# Nanobody substitutions against an archaeal RNA-binding protein

The surface this nanobody covers is made mostly of strands and loops, with a small piece of helix, and it mixes charged, polar and hydrophobic side chains. It belongs to an RNA-binding protein from *Candidatus* Argoarchaeum ethanivorans, and the sequence here may be just one domain of that protein.

Target: MCLSKVYFRENGMDKLVVEEATNITVDSDGAIEISSMFDENKSIHNYFIKEVDFIKSCTILGRKADI

Starting nanobody (VHH): QVQLVESGGGLVQAGDSLRLSCAASGRTSSVYAMAWFRQAPGKEREFVAAIILRSGRTYYADSVRGRFTISKDNAKNTVNLRMNSLKSEDTAIYYCAAFFDFVWSSGTVISEADYWGQGTQVTVSS

Structure prediction before any mutation:
């Protein structure tokens, strides 16, 4: 079972958004859809997947305006 | 800096329809979503509907799904809320809100609005 913590990266700092993500999908409109084991599912807009670290089991979302 | 101006509120009978408009001006290019909230007397402000401006994707509170429709008017930089089959429970001050980031979590928006309008009163008599 591959579970990932999901963070927003803003100003060089990471803020936890989802503690135990079970699935991450990017929709055709660019929305990031996150399924969670212990939290409600989320639809996140204005972010992109910046980094996935398989060793640390974490996913970093960057704000699109920061590109 | 974004300014939001609501219009279209008023007094109507139960079963009637009403159309609210929210005009956005200023630096609107950073706005990714616009939404309507409402606040009835003695109650907390609650989410009503939202639209993602680039995609047109919409979100609704369960209490208004099927009765209210949010849409955008690209030519006028406005967002509209068509409210059909109005009930007395829909009586509230309706606020327009603008979001730089929009995060939806099962039944509501959990990100904070960046700008708010002044509100427009909707009163539904039975």
């Amino acid at each position: 079972m591959c579970l990932s913590k999901v963070y927003f990266r803003e100003n060089g700092m990471d803020k936890l958004v989802v503690e135990e993500a079970t699935n991450i999908t990017v929709d055709s409109d660019g929305a990031i859809e996150i399924s969670s084991m212990f939290d409600e599912n989320k639809s996140i807009h204005n972010y992109f997947i910046k980094e996935v670290d398989f060793i640390k089991s974490c996913t970093i979302l960057g704000r699109k305006a920061d590109i | 800096q974004v300014q939001l101006v609501e219009s279209g509120g008023g007094l109507v009978q139960a079963g009637d329809s009403l159309r609210l408009s929210c005009a956005a001006s200023g630096r609107t290019s950073s706005v990714y979503a616009m939404a309507w909230f409402r606040q009835a007397p003695g109650k907390e402000r609650e989410f009503v509907a939202a639209i993602i401006l680039r995609s047109g994707r919409t979100y609704y509170a369960d209490s208004v799904r099927g009765r209210f429709t949010i849409s955008k008017d690209n030519a006028k930089n406005t967002v509209n809320l068509r409210m059909n089959s109005l009930k007395s429970e829909d009586t509230a001050i309706y606020y327009c809100a603008a979001f730089f980031d929009f995060v939806w979590s099962s039944g509501t928006v959990i990100s904070e609005a960046d700008y708010w309008g002044q509100g427009t009163q909707v009163t539904v008599s039975s």

Every binding call here comes from assessing predicted structures, so both structures and outcomes are computed rather than measured. Numbering is sequential along each chain and follows no antibody scheme. Each round modifies the running best, initially the starting design, whose position on the target cannot be predicted with confidence.

## Round 1: S106Y

With S106Y in CDR3, predicted engagement with the target fades. A small polar side chain becomes a bulky aromatic one, but neither version docks reliably, so contacts cannot explain the loss. The starting design stays.

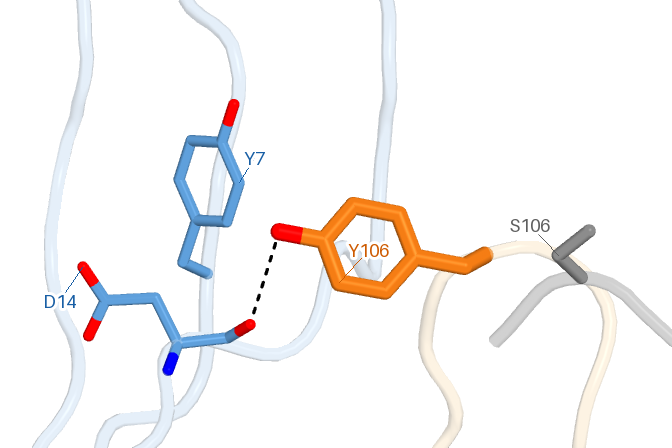
S106Y near target Y7 and D14, with the old binder laid onto the new pose, the old side chain gray, the new one orange and target residues blue. Only one of the repeated predictions is pictured each time, with dashes for its possible hydrogen bonds; some don't hold up in repeat predictions, and the text doesn't count them.

## Round 2: F100L, V103P, W104T and S105G

F100L, V103P, W104T and S105G are evaluated together, and the computed call on binding is unfavorable. CDR3 loses two aromatic side chains and takes on a rigid proline and a flexible glycine. That could reshape the loop, but the pose is uncertain and no substitution is isolated. The set is dropped.

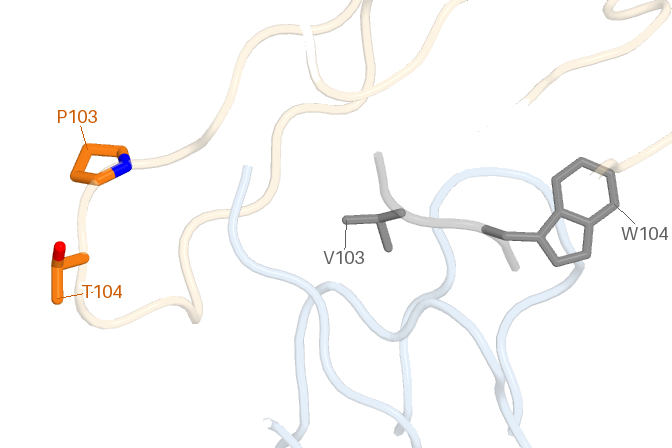
V103P and W104T, with the old binder overlaid on the new pose and no target residue close enough to draw.

## Round 3: Y59S

What Y59S does to predicted binding, relative to the running best, is reduce it. Serine keeps a hydroxyl at this CDR2 position but gives up the ring and its reach. With no dependable pose, the value of that ring is only an inference. Y59 stays.

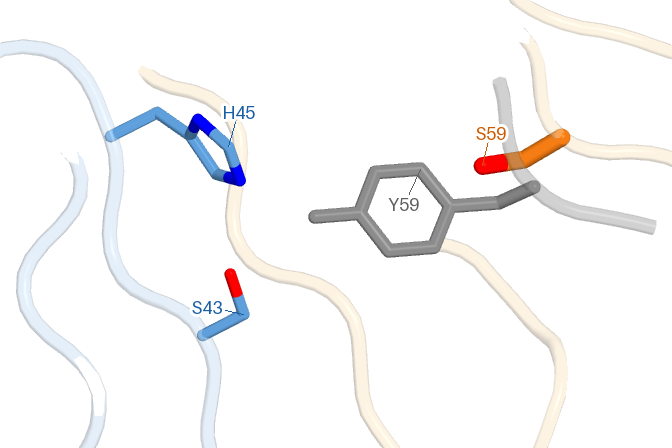
Y59S beside target S43 and H45.

## Round 4: V103I

Carrying V103I, the nanobody is expected to bind about as well as the running best. This CDR3 side chain remains branched and hydrophobic, and the extra carbon seems tolerated, although the placement is still unresolved. The substitution is not kept.

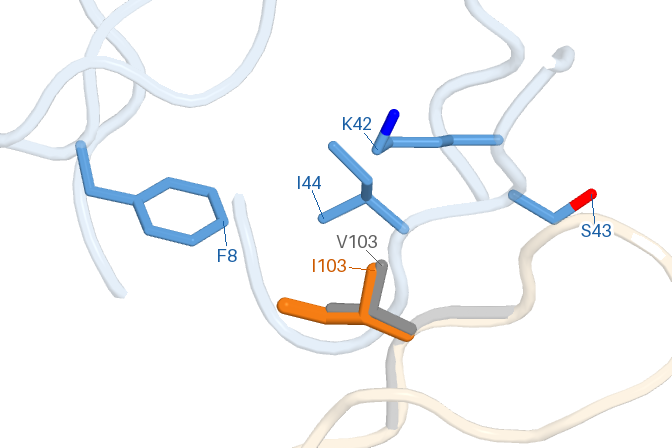
V103I among target F8, K42, S43 and I44.

## Round 5: Y59L

Mutant Y59L has diminished binding in the prediction, and it is set aside. Again there are no trustworthy contacts to compare. Neither small, polar serine nor hydrophobic leucine replaces this CDR2 tyrosine well, suggesting a need for its ring, perhaps together with its hydroxyl.

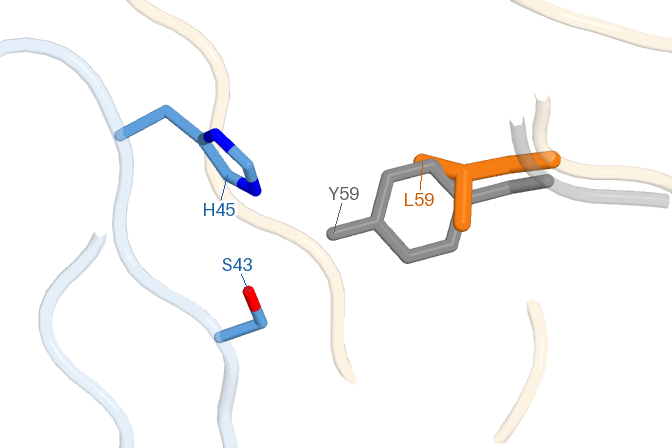
Y59L beside target S43 and H45.

## Round 6: I110R

The I110R variant's modelled engagement with the target weakens. A compact hydrophobic residue in CDR3 becomes long and positively charged, but the docking is too uncertain to show what it meets. I110 is retained.

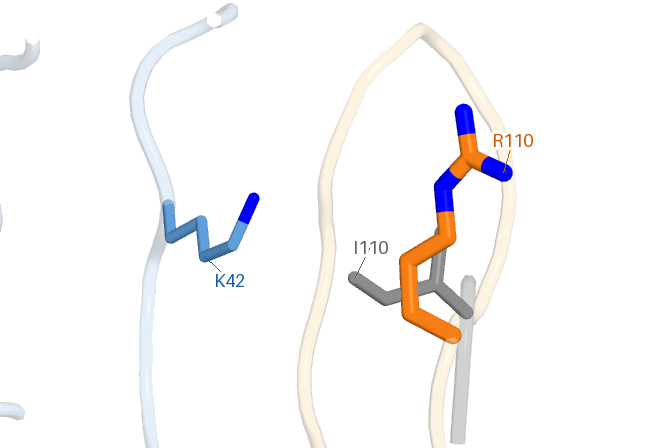
I110R near target K42.

## Round 7: Y32R, S55K, F100M and S106Q

For Y32R, S55K, F100M and S106Q together, the predicted effect on binding is unfavorable. They add positive charge to CDR1 and CDR2 and put flexible side chains into CDR3. Without a settled pose or separate tests, the cause remains open, and none is kept.

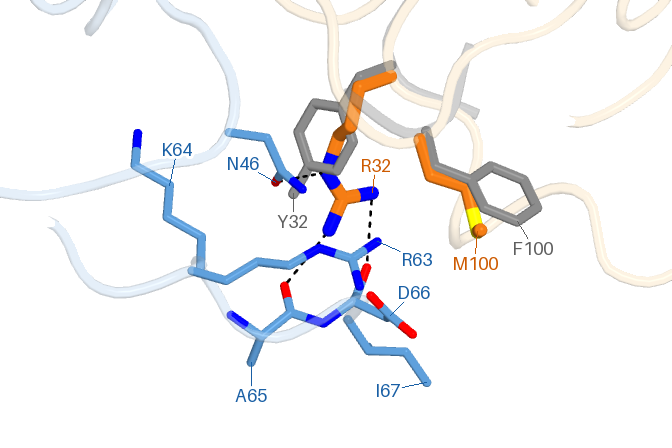
Y32R and F100M with target N46 and the stretch from R63 to I67.

## Round 8: F102T

Relative to the running best, F102T reduces computed binding. A large aromatic side chain in CDR3 gives way to a small polar one. Lost hydrophobic surface could matter, though no reliable pose supports that reading. The starting design remains the running best.

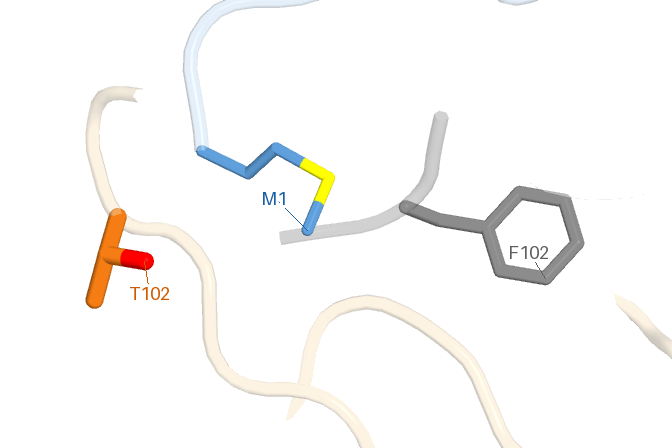
F102T near target M1, with the old binder superimposed on the new pose.

## Round 9: Y32M

Carrying Y32M, the nanobody is predicted to be a stronger binder than the running best. It now adopts a credible pose, in which M32 of CDR1 rests against target H45 and N46, where a strand gives way to a loop.

Flexible methionine may help the binder settle there. The earlier tyrosine has no reliable contacts for comparison, however, so this does not establish that it fits poorly. Y32M is carried forward.

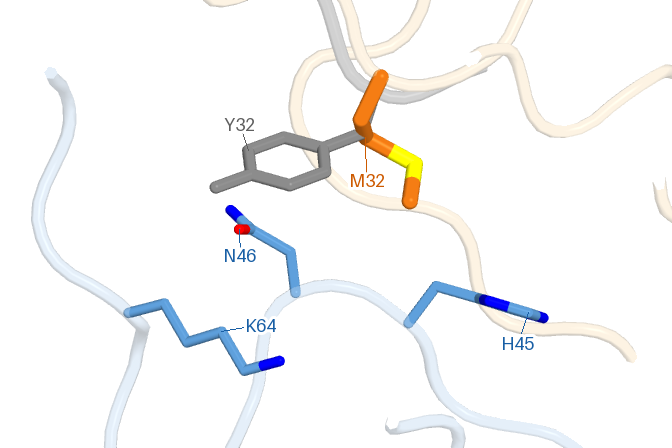
Y32M with target H45, N46 and K64.

## Round 10: W104Y

In mutant W104Y, predicted binding is preserved. Either residue at this CDR3 position forms a backbone-to-backbone hydrogen bond with target S43. That bond does not involve the side chain, which may explain why one aromatic residue can stand in for the other. The running best keeps W104.

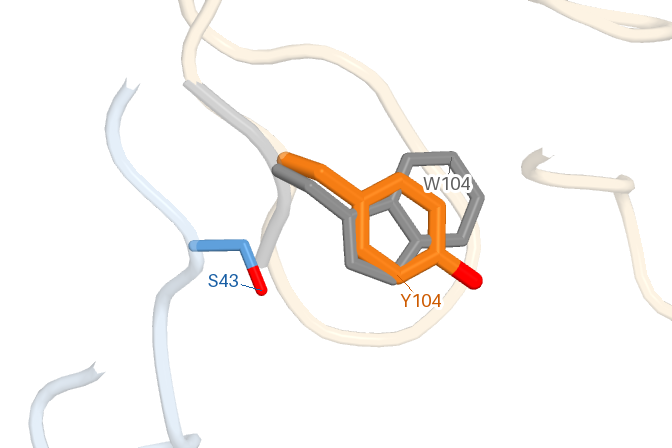
W104Y next to target S43.

## Round 11: S106G

With S106G, modelled engagement with the target intensifies. Serine at this CDR3 position lies against target E40, whereas glycine only grazes the target loop at E40 and N41. Binder I110 also loses its packing against target K42.

These thinner contacts do not explain the gain. One possibility is that glycine permits a backbone turn that serine, or the tyrosine and glutamine tried earlier, would make less readily. S106G joins Y32M in the running best.

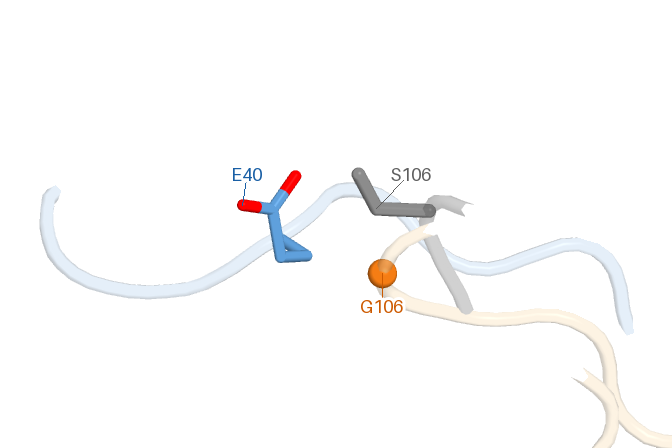
S106G next to target E40.

## Round 12: W104Y alongside G106

W104Y is evaluated again, now with G106 nearby, and the computed call is neutral. The main-chain bond to target S43 persists, and binder S105 gains a hydrogen bond to the backbone of target N41. The added bond brings no clear benefit, and the running best is unchanged.

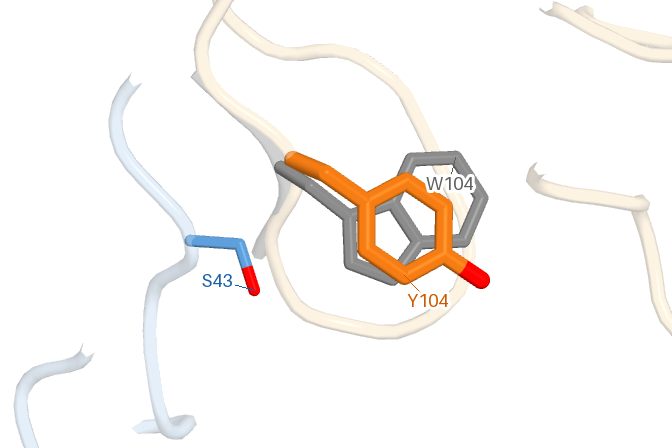
W104Y in the G106 binder, next to target S43.

## Round 13: F102Y

What F102Y does to predicted binding is reduce it sharply. Both residues at this CDR3 position lie against target H45 and share a backbone-to-backbone hydrogen bond with it, so the contacts do not account for the drop.

Tyrosine adds only a hydroxyl, which might crowd its neighbours or be buried without a partner. Together with F102T, this suggests a preference for a nonpolar ring. F102 stays.

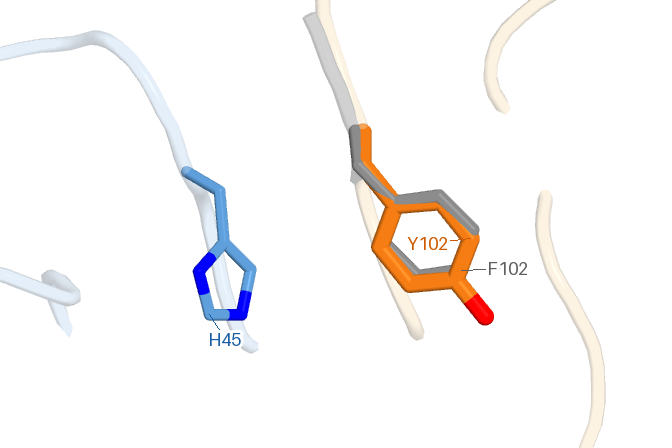
F102Y against target H45.

## Round 14: V109S

Carrying V109S, the nanobody is expected to bind much like the running best. Neither residue at this CDR3 position holds a lasting contact with the target.

Elsewhere, binder S105 gains a hydrogen bond to the target N41 backbone, and binder I110 regains its contact with target K42. Binder D101 loses its hydrogen bond to target N46 and its packing against target R63. These shifts may offset one another, and V109S is not kept.

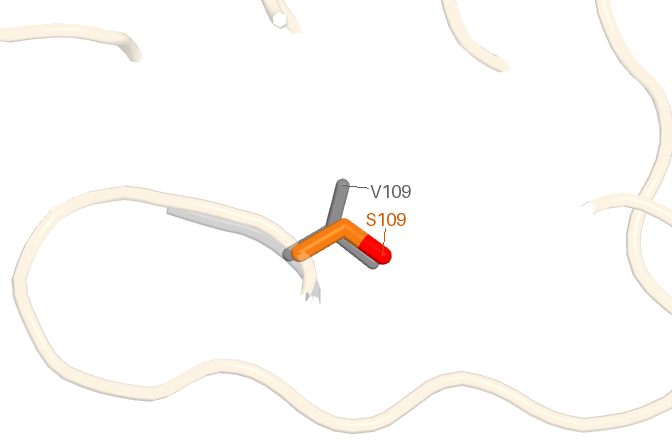
V109S, with no target residue near enough to be shown.

## Round 15: I52L

Mutant I52L shows diminished binding in the model. Both side chains at this CDR2 position touch target H45, leaving no lost contact to blame. Isoleucine branches closer to the backbone than leucine and may fit the histidine ring more snugly. I52 is retained.

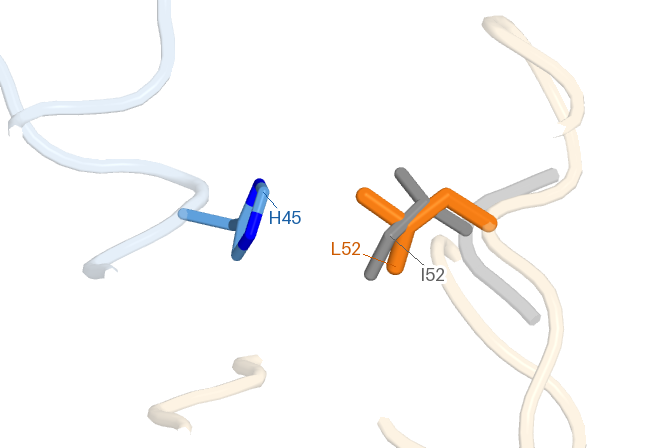
I52L against target H45.

## Round 16: M32Y, F100V, W104Y and S111N

With M32Y, F100V, W104Y and S111N, predicted engagement with the target intensifies greatly. The restored CDR1 tyrosine lies against target H45 and N46, while methionine by this stage reaches only H45. In CDR3, V100 keeps the hydrogen bond from its backbone to target N46, and Y104 keeps the main-chain bond with target S43. Position 111 has no persistent target contact before or after.

Binder S105 gains its bond to the target N41 backbone, and binder I110 meets target K42. Binder D101 gives up its hydrogen bond to target N46 and its packing against target R63. The same exchange accompanies the neutral V109S, so it is unlikely to explain the gain alone.

Smaller, branched V100 might support the loop's shape or leave room for Y32. Still, no single substitution can be credited, and W104Y by itself is neutral. All four are carried forward.

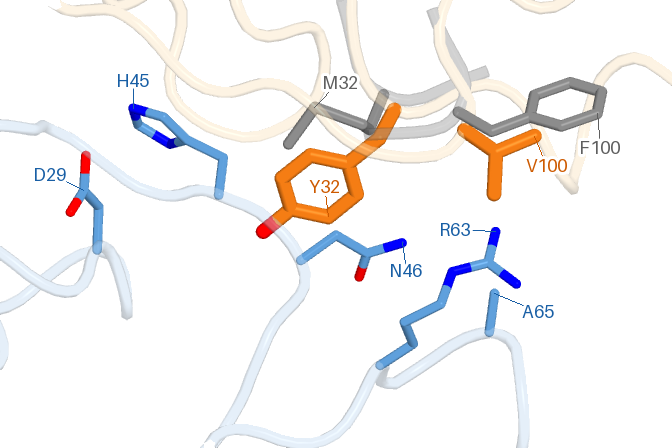
M32Y and F100V with target D29, H45, N46, R63 and A65.

## Round 17: T58P, V100L, Y104W and N111V

T58P, V100L, Y104W and N111V are evaluated together, and the computed call on binding is strongly unfavorable. CDR3 positions 100 and 104 retain their backbone bonds to target N46 and S43. Positions 58 in CDR2 and 111 in CDR3 have no stable target contact in either version.

Binder R57, however, loses its salt bridge with target D29. The adjacent proline may distort CDR2 and displace the arginine, though the other substitutions could also contribute. The set is discarded.

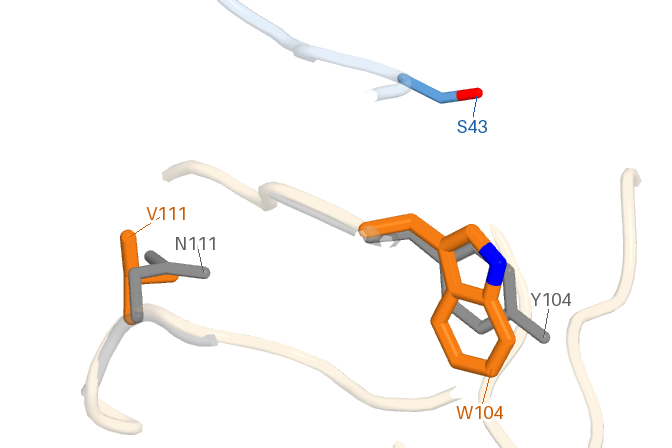
Y104W and N111V, shown with target S43.

## The resulting design

The overall best is the round 16 design, with a confidently modelled interface and far better predicted binding than the start. Because position 32 returns to tyrosine, its net substitutions are F100V, W104Y, S106G and S111N, all in CDR3.

Final nanobody: QVQLVESGGGLVQAGDSLRLSCAASGRTSSVYAMAWFRQAPGKEREFVAAIILRSGRTYYADSVRGRFTISKDNAKNTVNLRMNSLKSEDTAIYYCAAFVDFVYSGGTVINEADYWGQGTQVTVSS

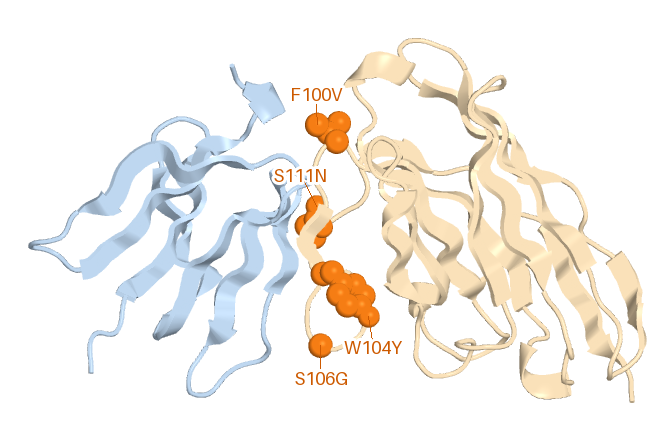
The whole final complex, with the target pale blue, the binder pale orange and side chains that differ from the start as orange spheres.

## What this target wants from a binder

The predictions favor a CDR3 that pairs with the target strand from S43 to H45. Binder F102 and Y104 bond backbone to backbone with target H45 and S43, flanked by hydrogen bonds from binder V100 to target N46 and from binder S105 to target N41. Position 104 accepts tyrosine or tryptophan. Position 103, which rests on target F8 and I44, suits a branched hydrophobic residue, either valine or isoleucine.

Target H45 is the hub for side chains, surrounded by binder Y32, I52, R57, Y59 and F102. The models prefer isoleucine at 52, phenylalanine at 102 and tyrosine at 59, which both packs against the histidine and hydrogen-bonds to it. The choice between methionine and tyrosine at 32 appears to depend on the rest of the binder.

Complementary charges complete the modelled interface. Binder R57 forms salt bridges with target D27, D29 and E33, with binder S55 also touching D29. Binder D101 pairs with target R63 and lies against target Y47, while binder S105 and I110 rest on target K42. Glycine is favored at 106, whereas V100 and N111 are supported only as part of a combination.

The predictions argue against tyrosine or threonine at binder position 102, serine or leucine at 59, leucine at 52, tyrosine at 106, and arginine at 110, where it could face a like charge on target K42. Proline at 58 or 103 also deserves caution, although each appears only in an unfavorable group of substitutions.